# Fitting an antibody to a plant lipid-transfer protein

Our target is a non-specific lipid-transfer protein from flowering plants, and our binder is an antibody Fv, the paired variable domains of a heavy and a light chain.

The target sequence: MARSAALFAILFAFAWSAAPYAEGAITCGAVDSKIGPCVSYVMGKGPLPAGCCSGIRSLNSMAKSTPDRQQACNCLKSAAAKLPGLKVPLAAGLPGKCGVSLPYSISTSINCATVH

The starting design: VH: EVQLQESGPSLVKPSQTLSLTCSVTGDSSGFHVWSWIRKFPGNKLEYMGYIFSSGFKDYHPSLKSRISITRDTSKNQYYLQLNSVTTEDTATYYCARNRFDYWGQGTSVTVSS VL: DIVLTQSPATLSVTPGDSVSLSCRASQSVDDYLHWYQQKSHESPRLLIKYATELASGIPSRFSGSGSGTDFTLSINSVETEDFGMYFCQQDDEFPFTFGGGTKLEIK

The predicted pose of the binder on its target:
Amino acid sequence: MARSAALFAILFAFAWSAAPYAEGAITCGAVDSKIGPCVSYVMGKGPLPAGCCSGIRSLNSMAKSTPDRQQACNCLKSAAAKLPGLKVPLAAGLPGKCGVSLPYSISTSINCATVH
Amino acid sequence: EVQLQESGPSLVKPSQTLSLTCSVTGDSSGFHVWSWIRKFPGNKLEYMGYIFSSGFKDYHPSLKSRISITRDTSKNQYYLQLNSVTTEDTATYYCARNRFDYWGQGTSVTVSS
Amino acid sequence: DIVLTQSPATLSVTPGDSVSLSCRASQSVDDYLHWYQQKSHESPRLLIKYATELASGIPSRFSGSGSGTDFTLSINSVETEDFGMYFCQQDDEFPFTFGGGTKLEIK
């Protein structure tokens, strides 16, 4: 009967159990931070900065599960749709320029649910 | 529904710093780009710069030495600072979202002694 | 910087007329050209994105055409609520720039 502390422990345990998901959980804030150095290049403003490729490699290594890759895809798609001045061909060519193989193209039109 | 509202002083003296706030309501989620744009007397519009919700930012080259755009995502507020203003900075200042699909009402700023 | 030249500066029409507003870019901006309306005492409103795509909630009497350097905003059968300023804007090359505007006014 008196397990109010146990109820709190169960809720905190569920939050703690979700911590492993946090290691594989991709947030759009994190994706945005990784691709931020790419912005000047994909807008056609200048050469490809070294920080851009480092960011894309980091994003690729963070996205280890199918849900992570789908979430990263969704975050990139959302960012592409919102960035004024984005040149889609430059964004789509980034993985190749950085020597990274992504399971999707960076664009405004991809279906991220099909990413595996 | 997303609403943007600019606030700040309507009168600033030359050589002072202009500080404006863009307050955003109705935007509960997501990654966005927030821009500052100004309209001079005579209807000339100038894009000043932008900031991502993540803090990444860029500025118009002609303003780079005296502009600062910052944000507080916990308050859903975005800030413009323009240093060393002159009478040529007299304008209506707007904040706008993403590809400018939402604009604030604008705030009129006069720089005068 | 890319210069956008809008013409005419002022266009006087009677409600019901059909009109075309011109925007010419100093270099190609492909289809990265957008149109805004600004009525007196209001903020700008997006009408057309990417030269031809009607923005959400905009009446179908508005349309856009062109690519590269020459762009047109058309209003089929102008309504009294359409009077105001119209601006084109490019986001092909930073800094992003706006045209000088066309004032659409009642004749």

The site on the target combines helices and loops. The helices supply Asp32, Val39, Ser40, Met43 and the stretch from Ala79 to Lys82, while the loops supply Lys45 and the run from Leu83 to Lys87. Residues are numbered sequentially along each chain, with no antibody numbering scheme.

Every structure and every effect on binding that we discuss is computed, not measured. We compare each mutant with the parent, meaning the best design so far.

## The heavy chain against the helices

We begin with heavy-chain Phe31 to Asp, in CDR-H1. The phenylalanine packs against the target's Asp32, Ala79 and Lys82, and its backbone hydrogen-bonds to Lys82. The mutant ranks about level with the parent, which stays. The aspartate keeps the backbone bond but puts a negative charge beside the target's Asp32. New contacts elsewhere, including heavy-chain Val33 on the target's Lys82, may offset that repulsion.

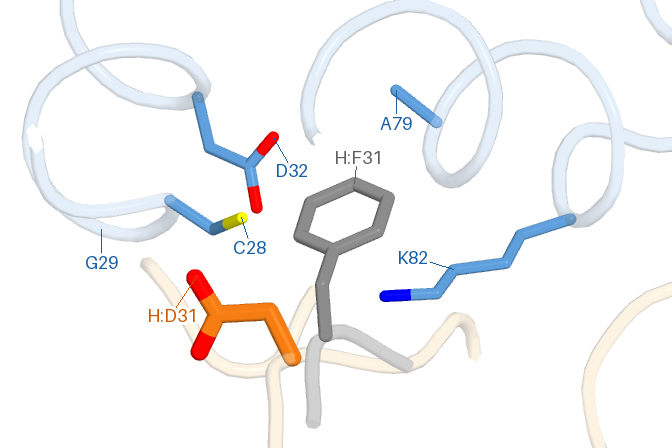
Heavy-chain Phe31 to Asp near target Asp32, Ala79 and Lys82, with the old side chain gray, the new one orange and the target's residues blue. Here and below, any dashes link polar atoms that lie close in one sampled model; only those that persist from model to model count as bonds in the text.

Next is heavy-chain Asp58 to Glu, in CDR-H2, where the aspartate forms a salt bridge with the target's Lys45. The ranking is essentially unchanged, so we keep the parent. Glutamate preserves the bridge and packs on the lysine as the pose shifts. Apparently either acid can serve here.

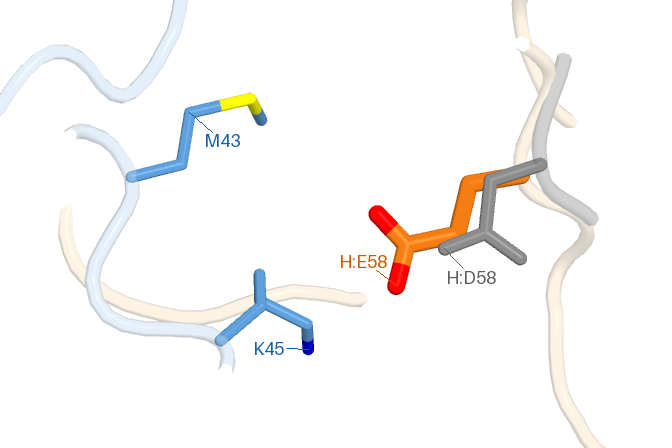
Heavy-chain Asp58 to Glu beside target Met43 and Lys45, with the old binder laid onto the new pose.

In the same loop, we pair heavy-chain Phe52 to Leu with Phe56 to Leu. Both rings rest on the target's Val39, and Phe52 also reaches its Leu83. This mutant ranks higher and becomes the parent. Leu52 stays on Val39, Leu56 moves to the target's Ser40, and heavy-chain Phe31 trades Ala79 for Val39 and Leu83. Smaller side chains may let CDR-H1 settle onto this hydrophobic patch, though we cannot credit either edit alone.

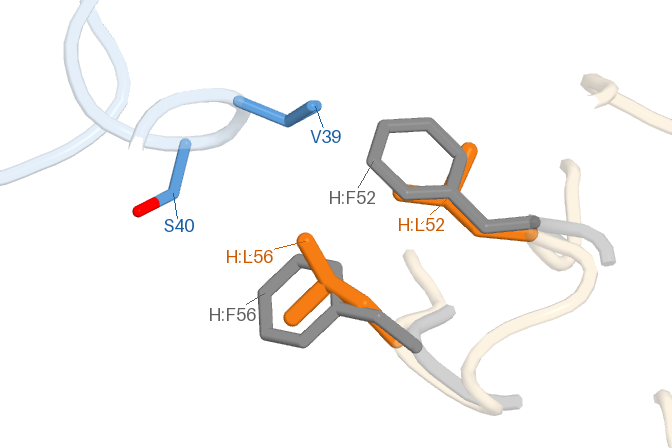
Heavy-chain Phe52 to Leu and Phe56 to Leu near target Val39 and Ser40, with the old binder laid onto the new pose.

## Contacts across both chains

Now we combine heavy-chain Tyr50 to Asp with light-chain Tyr32 to Pro. The first tyrosine packs on the target's Met43, and the second only grazes its Leu86, Lys87 and Val88. The mutant ranks far lower, and no pose is predicted with confidence. A charge is a poor partner for methionine, and proline could distort CDR-L1, so either edit might be responsible.

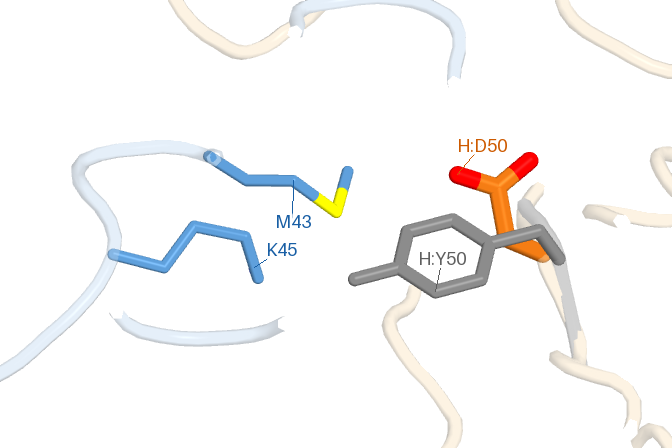
Heavy-chain Tyr50 to Asp near target Met43 and Lys45, with the mutant laid onto the parent's pose.

Consider heavy-chain Phe31 to Leu together with Asn98 to Gly, in CDR-H3. In this parent, Phe31 packs on the target's Asp32, Val39, Lys82 and Leu83, with backbone hydrogen bonds to Asp32 and Lys82. Asn98 also packs on Lys82. The pair ranks much lower. Leu31 keeps its other partners but loses Lys82, which Gly98 hardly reaches. Letting go of that lysine may be the cost, but this mutant cannot separate the edits.

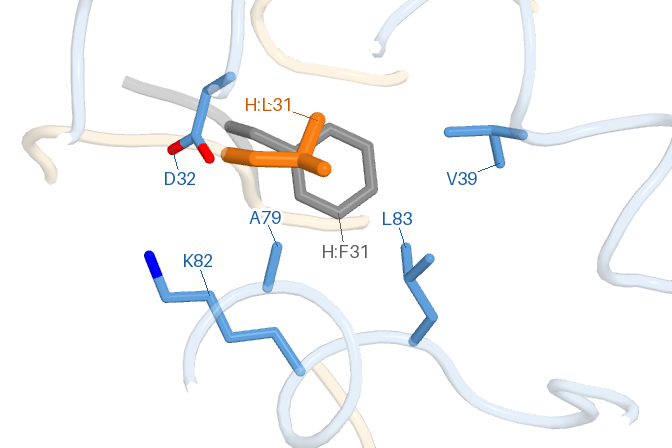
Heavy-chain Phe31 to Leu among target Asp32, Val39, Ala79, Lys82 and Leu83.

Heavy-chain Phe31 to Asn comes with light-chain Asp91 to Gln. Phe31 has the contacts we just saw, while Asp91 packs on the target's Gly85 and hydrogen-bonds to its backbone. This one ranks lower. Asn31 hydrogen-bonds to the target's Asp32 but gives up Val39 and Leu83. Gln91 keeps the Gly85 bond and packs on the target's Pro84. Lost hydrophobic packing is plausible, although the light-chain edit may contribute.

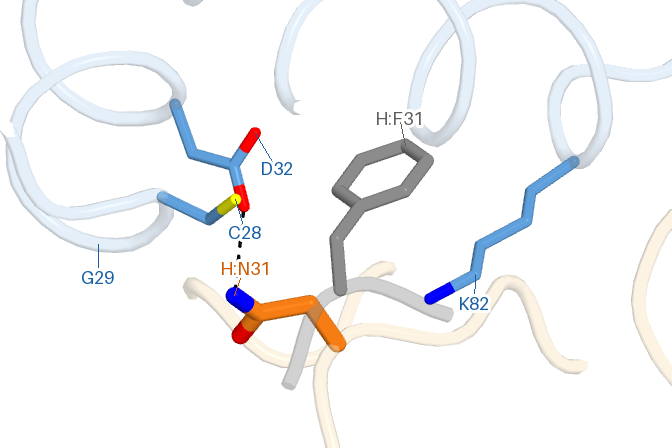
Heavy-chain Phe31 to Asn near target Asp32 and Lys82, with the old binder laid onto the new pose.

What about heavy-chain Phe31 to Tyr alone? It adds just a hydroxyl to the ring lying between the target's Asp32, Val39, Lys82 and Leu83. The mutant ranks below the parent. Tyrosine still packs on Asp32 and Leu83, but the other packing and the backbone bonds disappear. The longer, more polar ring probably cannot sit the same way.

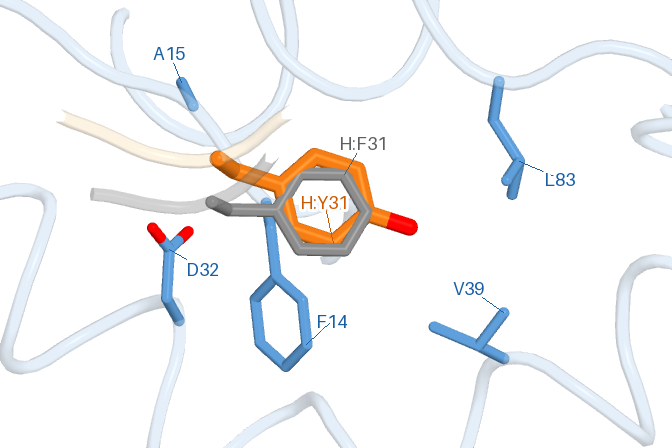
Heavy-chain Phe31 to Tyr near target Asp32, Val39 and Leu83, with the old binder laid onto the new pose.

We turn to heavy-chain Asp58 to Phe with Arg99 to Gly. Asp58 makes the salt bridge to the target's Lys45, while Arg99 packs on its Pro84 and hydrogen-bonds to the backbone of Ala81 and Leu83. The result ranks lower. The pose shifts, Phe58 touches Lys45 without a charge to pair with it, and Gly99 merely brushes the target's Lys82. Polar anchors vanish in separate places, and either loss could matter.

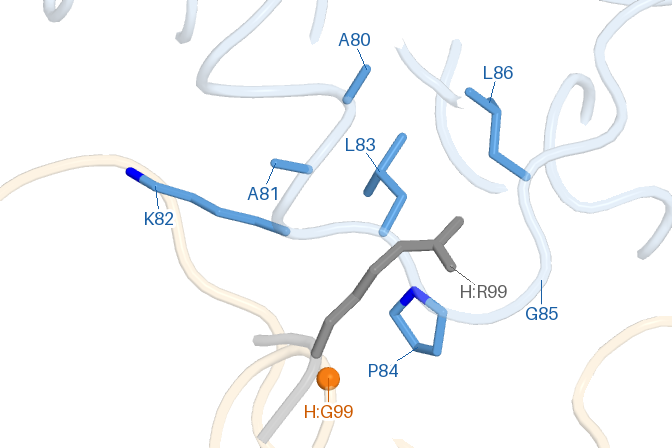
Heavy-chain Arg99 to Gly beside the target stretch from Ala80 to Leu86.

## Around Val39 and Lys82

Here is heavy-chain Phe31 to Leu by itself, replacing the ring that packs on the target's Asp32, Val39, Lys82 and Leu83. It ranks higher, and we carry it forward. Leucine keeps the backbone bonds and the packing on Asp32, Val39 and Leu83, and it exchanges packing on Lys82 for Ala79. A compact, branched side chain seems to fit this spot better than a ring. That also points to Gly98 as the trouble in the earlier pairing.

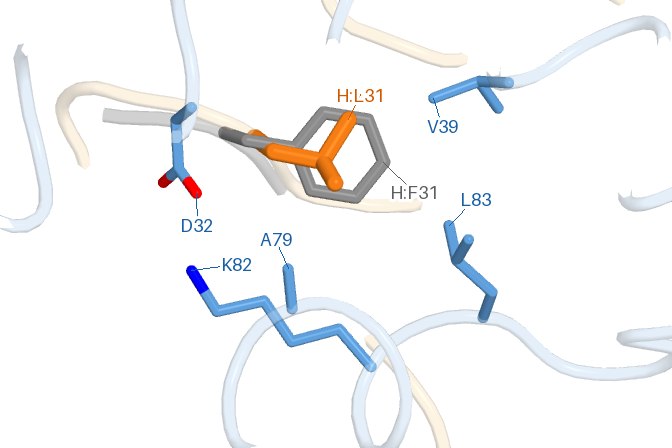
Heavy-chain Phe31 to Leu, the sole edit, among target Asp32, Val39, Ala79, Lys82 and Leu83.

From this parent we make heavy-chain Leu52 to Phe and light-chain Tyr32 to Lys. The leucine sits on the target's Val39, and the tyrosine just skims its Leu86 and Val88. The mutant ranks lower. Phe52 spreads over the target's Val39, Met43 and Leu83, while Lys32 stays as peripheral as the tyrosine. The contacts do not explain the drop, and we cannot assign it to one edit.

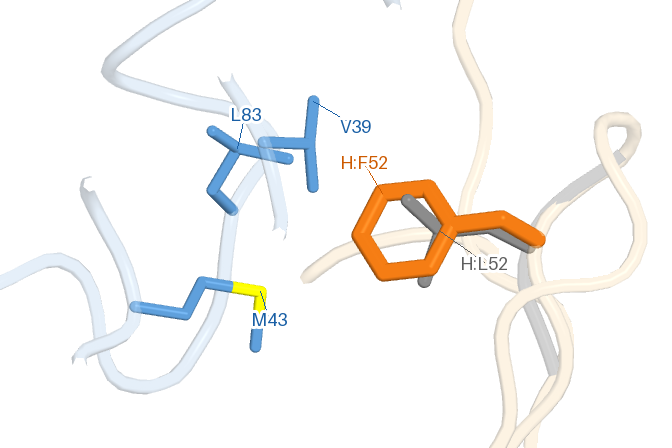
Heavy-chain Leu52 to Phe near target Val39, Met43 and Leu83.

Then we have heavy-chain His32 to Trp with heavy-chain Tyr50 to Val. His32 packs on the target's Lys82, and Tyr50 on its Met43. This combination ranks far below the parent. Tryptophan lies broadly across the target's Asp32, Ile35, Val39, Ala79, Lys82 and Leu83, whereas Val50 makes no lasting contact. The big ring may crowd the patch Leu31 uses, or the missing tyrosine may be the cost. More contact does not guarantee a higher rank.

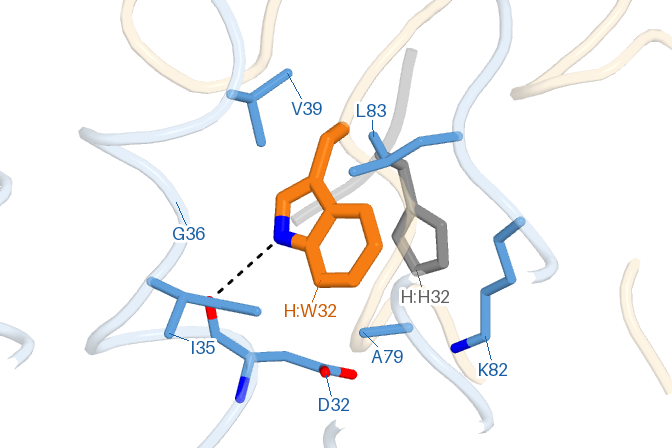
Heavy-chain His32 to Trp near target Asp32, Ile35, Val39, Ala79, Lys82 and Leu83, with the old binder laid onto the new pose.

## CDR-H3 and CDR-H2

Heavy-chain Asn98 to Leu swaps the amide that packs on the target's Lys82 for a hydrocarbon of similar size. The mutant ranks far lower. With no reliable pose, we have no new contacts to read, but matching the size is evidently not enough.

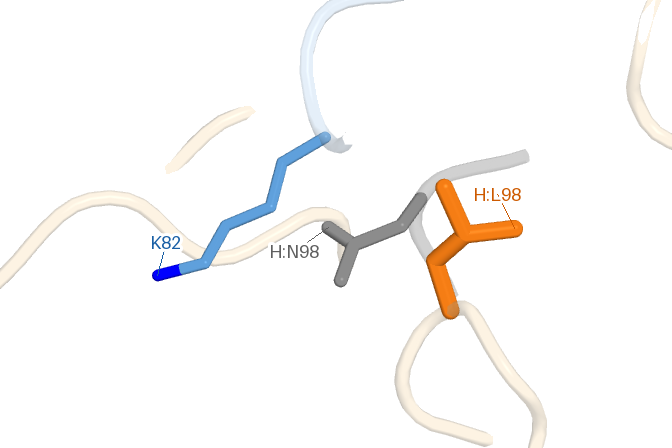
Heavy-chain Asn98 to Leu beside target Lys82.

Heavy-chain Asn98 to Tyr replaces that same Lys82 partner with a large ring. It too ranks far lower. Tyr98 packs on the target's Pro84 instead, and light-chain Tyr32 gains a hydrogen bond to the backbone of the target's Leu86. I infer that the small, polar asparagine suits Lys82, or supports the shape of CDR-H3, in a way these replacements cannot.

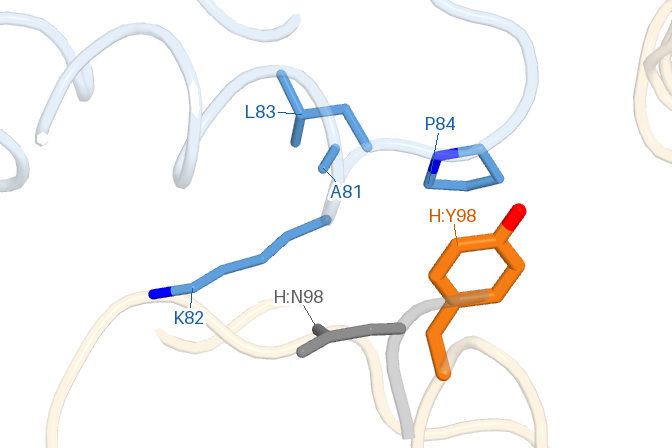
Heavy-chain Asn98 to Tyr near target Ala81, Lys82, Leu83 and Pro84.

We next join heavy-chain Leu52 to Phe with Asn98 to Gly, altering residues that touch the target's Val39 and Lys82 respectively. The mutant ranks much lower and yields no dependable pose. Losing the asparagine is the likelier cause given the other mutants at that position, although Phe52 may add to it.

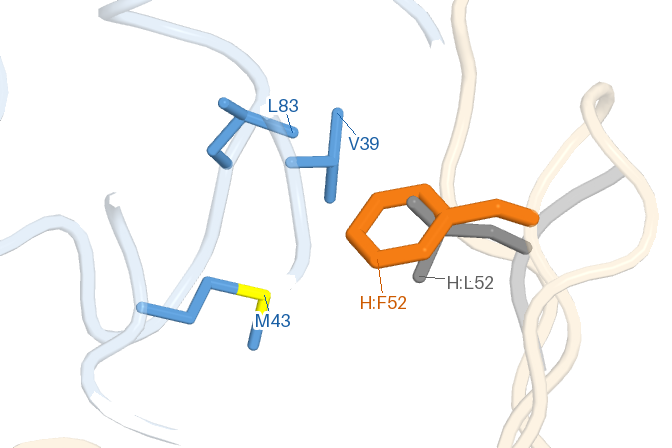
Heavy-chain Leu52 to Phe, with target Val39, Met43 and Leu83 drawn.

Now take heavy-chain Phe100 to Leu. This CDR-H3 ring packed on the target's Pro84 in the starting design but has no consistent target contact in the parent. The mutant ranks far higher and becomes the new parent. Leu100 makes no consistent contact either. Elsewhere, heavy-chain Tyr50 gains the target's Lys45, heavy-chain Arg99 gains Lys82 and light-chain Tyr32 gains Gly85, while heavy-chain Leu52 leaves Val39. The effect is presumably indirect, perhaps through repacking where CDR-H3 meets the light chain.

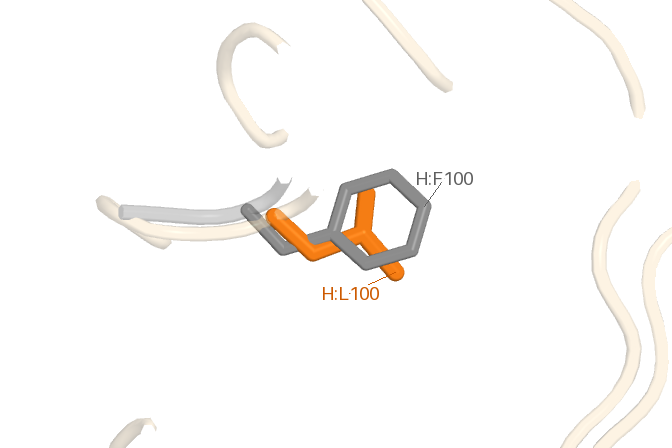
Heavy-chain Phe100 to Leu, with no target residue close enough to be drawn.

Heavy-chain Asp58 to Tyr changes the acid that packs on the target's Lys45 and pairs with its charge. This mutant ranks far lower. Tyrosine keeps the packing without the salt bridge. Despite some gains elsewhere, heavy-chain Leu31, Tyr50 and Leu56 lose the target's Ala79, Lys45 and Ser40 respectively. Since glutamate was tolerated here, the negative charge is probably what counts.

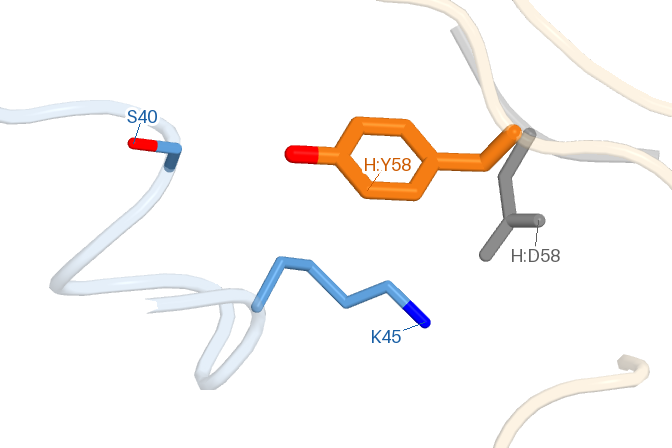
Heavy-chain Asp58 to Tyr near target Ser40 and Lys45.

## The whole interface

The best design carries heavy-chain Phe31 to Leu, Phe52 to Leu, Phe56 to Leu and Phe100 to Leu, with the light chain unchanged. It ranks far higher than the start, and its interface is predicted with confidence.

Its sequence: VH: EVQLQESGPSLVKPSQTLSLTCSVTGDSSGLHVWSWIRKFPGNKLEYMGYILSSGLKDYHPSLKSRISITRDTSKNQYYLQLNSVTTEDTATYYCARNRLDYWGQGTSVTVSS VL: DIVLTQSPATLSVTPGDSVSLSCRASQSVDDYLHWYQQKSHESPRLLIKYATELASGIPSRFSGSGSGTDFTLSINSVETEDFGMYFCQQDDEFPFTFGGGTKLEIK

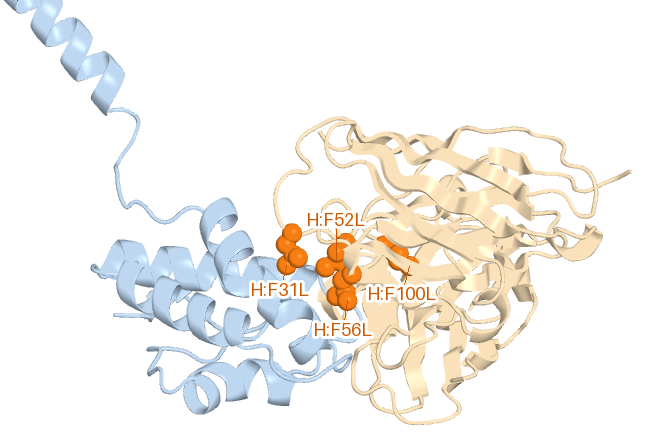
The final complex, with the target pale blue, the binder pale orange and the side chains that differ from the start as orange spheres.

So what does this target want? The predictions favor a compact hydrophobic side chain at heavy-chain 31, against the target's Val39, Ala79 and Leu83, with backbone bonds to Asp32 and Lys82. They favor leucine over phenylalanine at heavy-chain 52 and 56, taken as a pair, and at heavy-chain 100, behind the contact surface.

They also favor an acid at heavy-chain 58 for the target's Lys45, and asparagine at heavy-chain 98 against its Lys82. Heavy-chain Tyr50, on Met43 and Lys45, and Arg99, along Lys82 to Pro84, look worth keeping, though neither was changed alone. The target's loop from Pro84 to Lys87 is held by light-chain Tyr32, Asp91, Asp92 and Phe96, through packing and backbone hydrogen bonds, while light-chain Glu93 forms a salt bridge with Lys87.

What the predictions suggest avoiding is tyrosine at heavy-chain 31, an uncharged ring at heavy-chain 58, and glycine, leucine or tyrosine in place of heavy-chain Asn98. Overall they favor modest hydrophobic side chains, with the polar partners of the target's lysines left in place.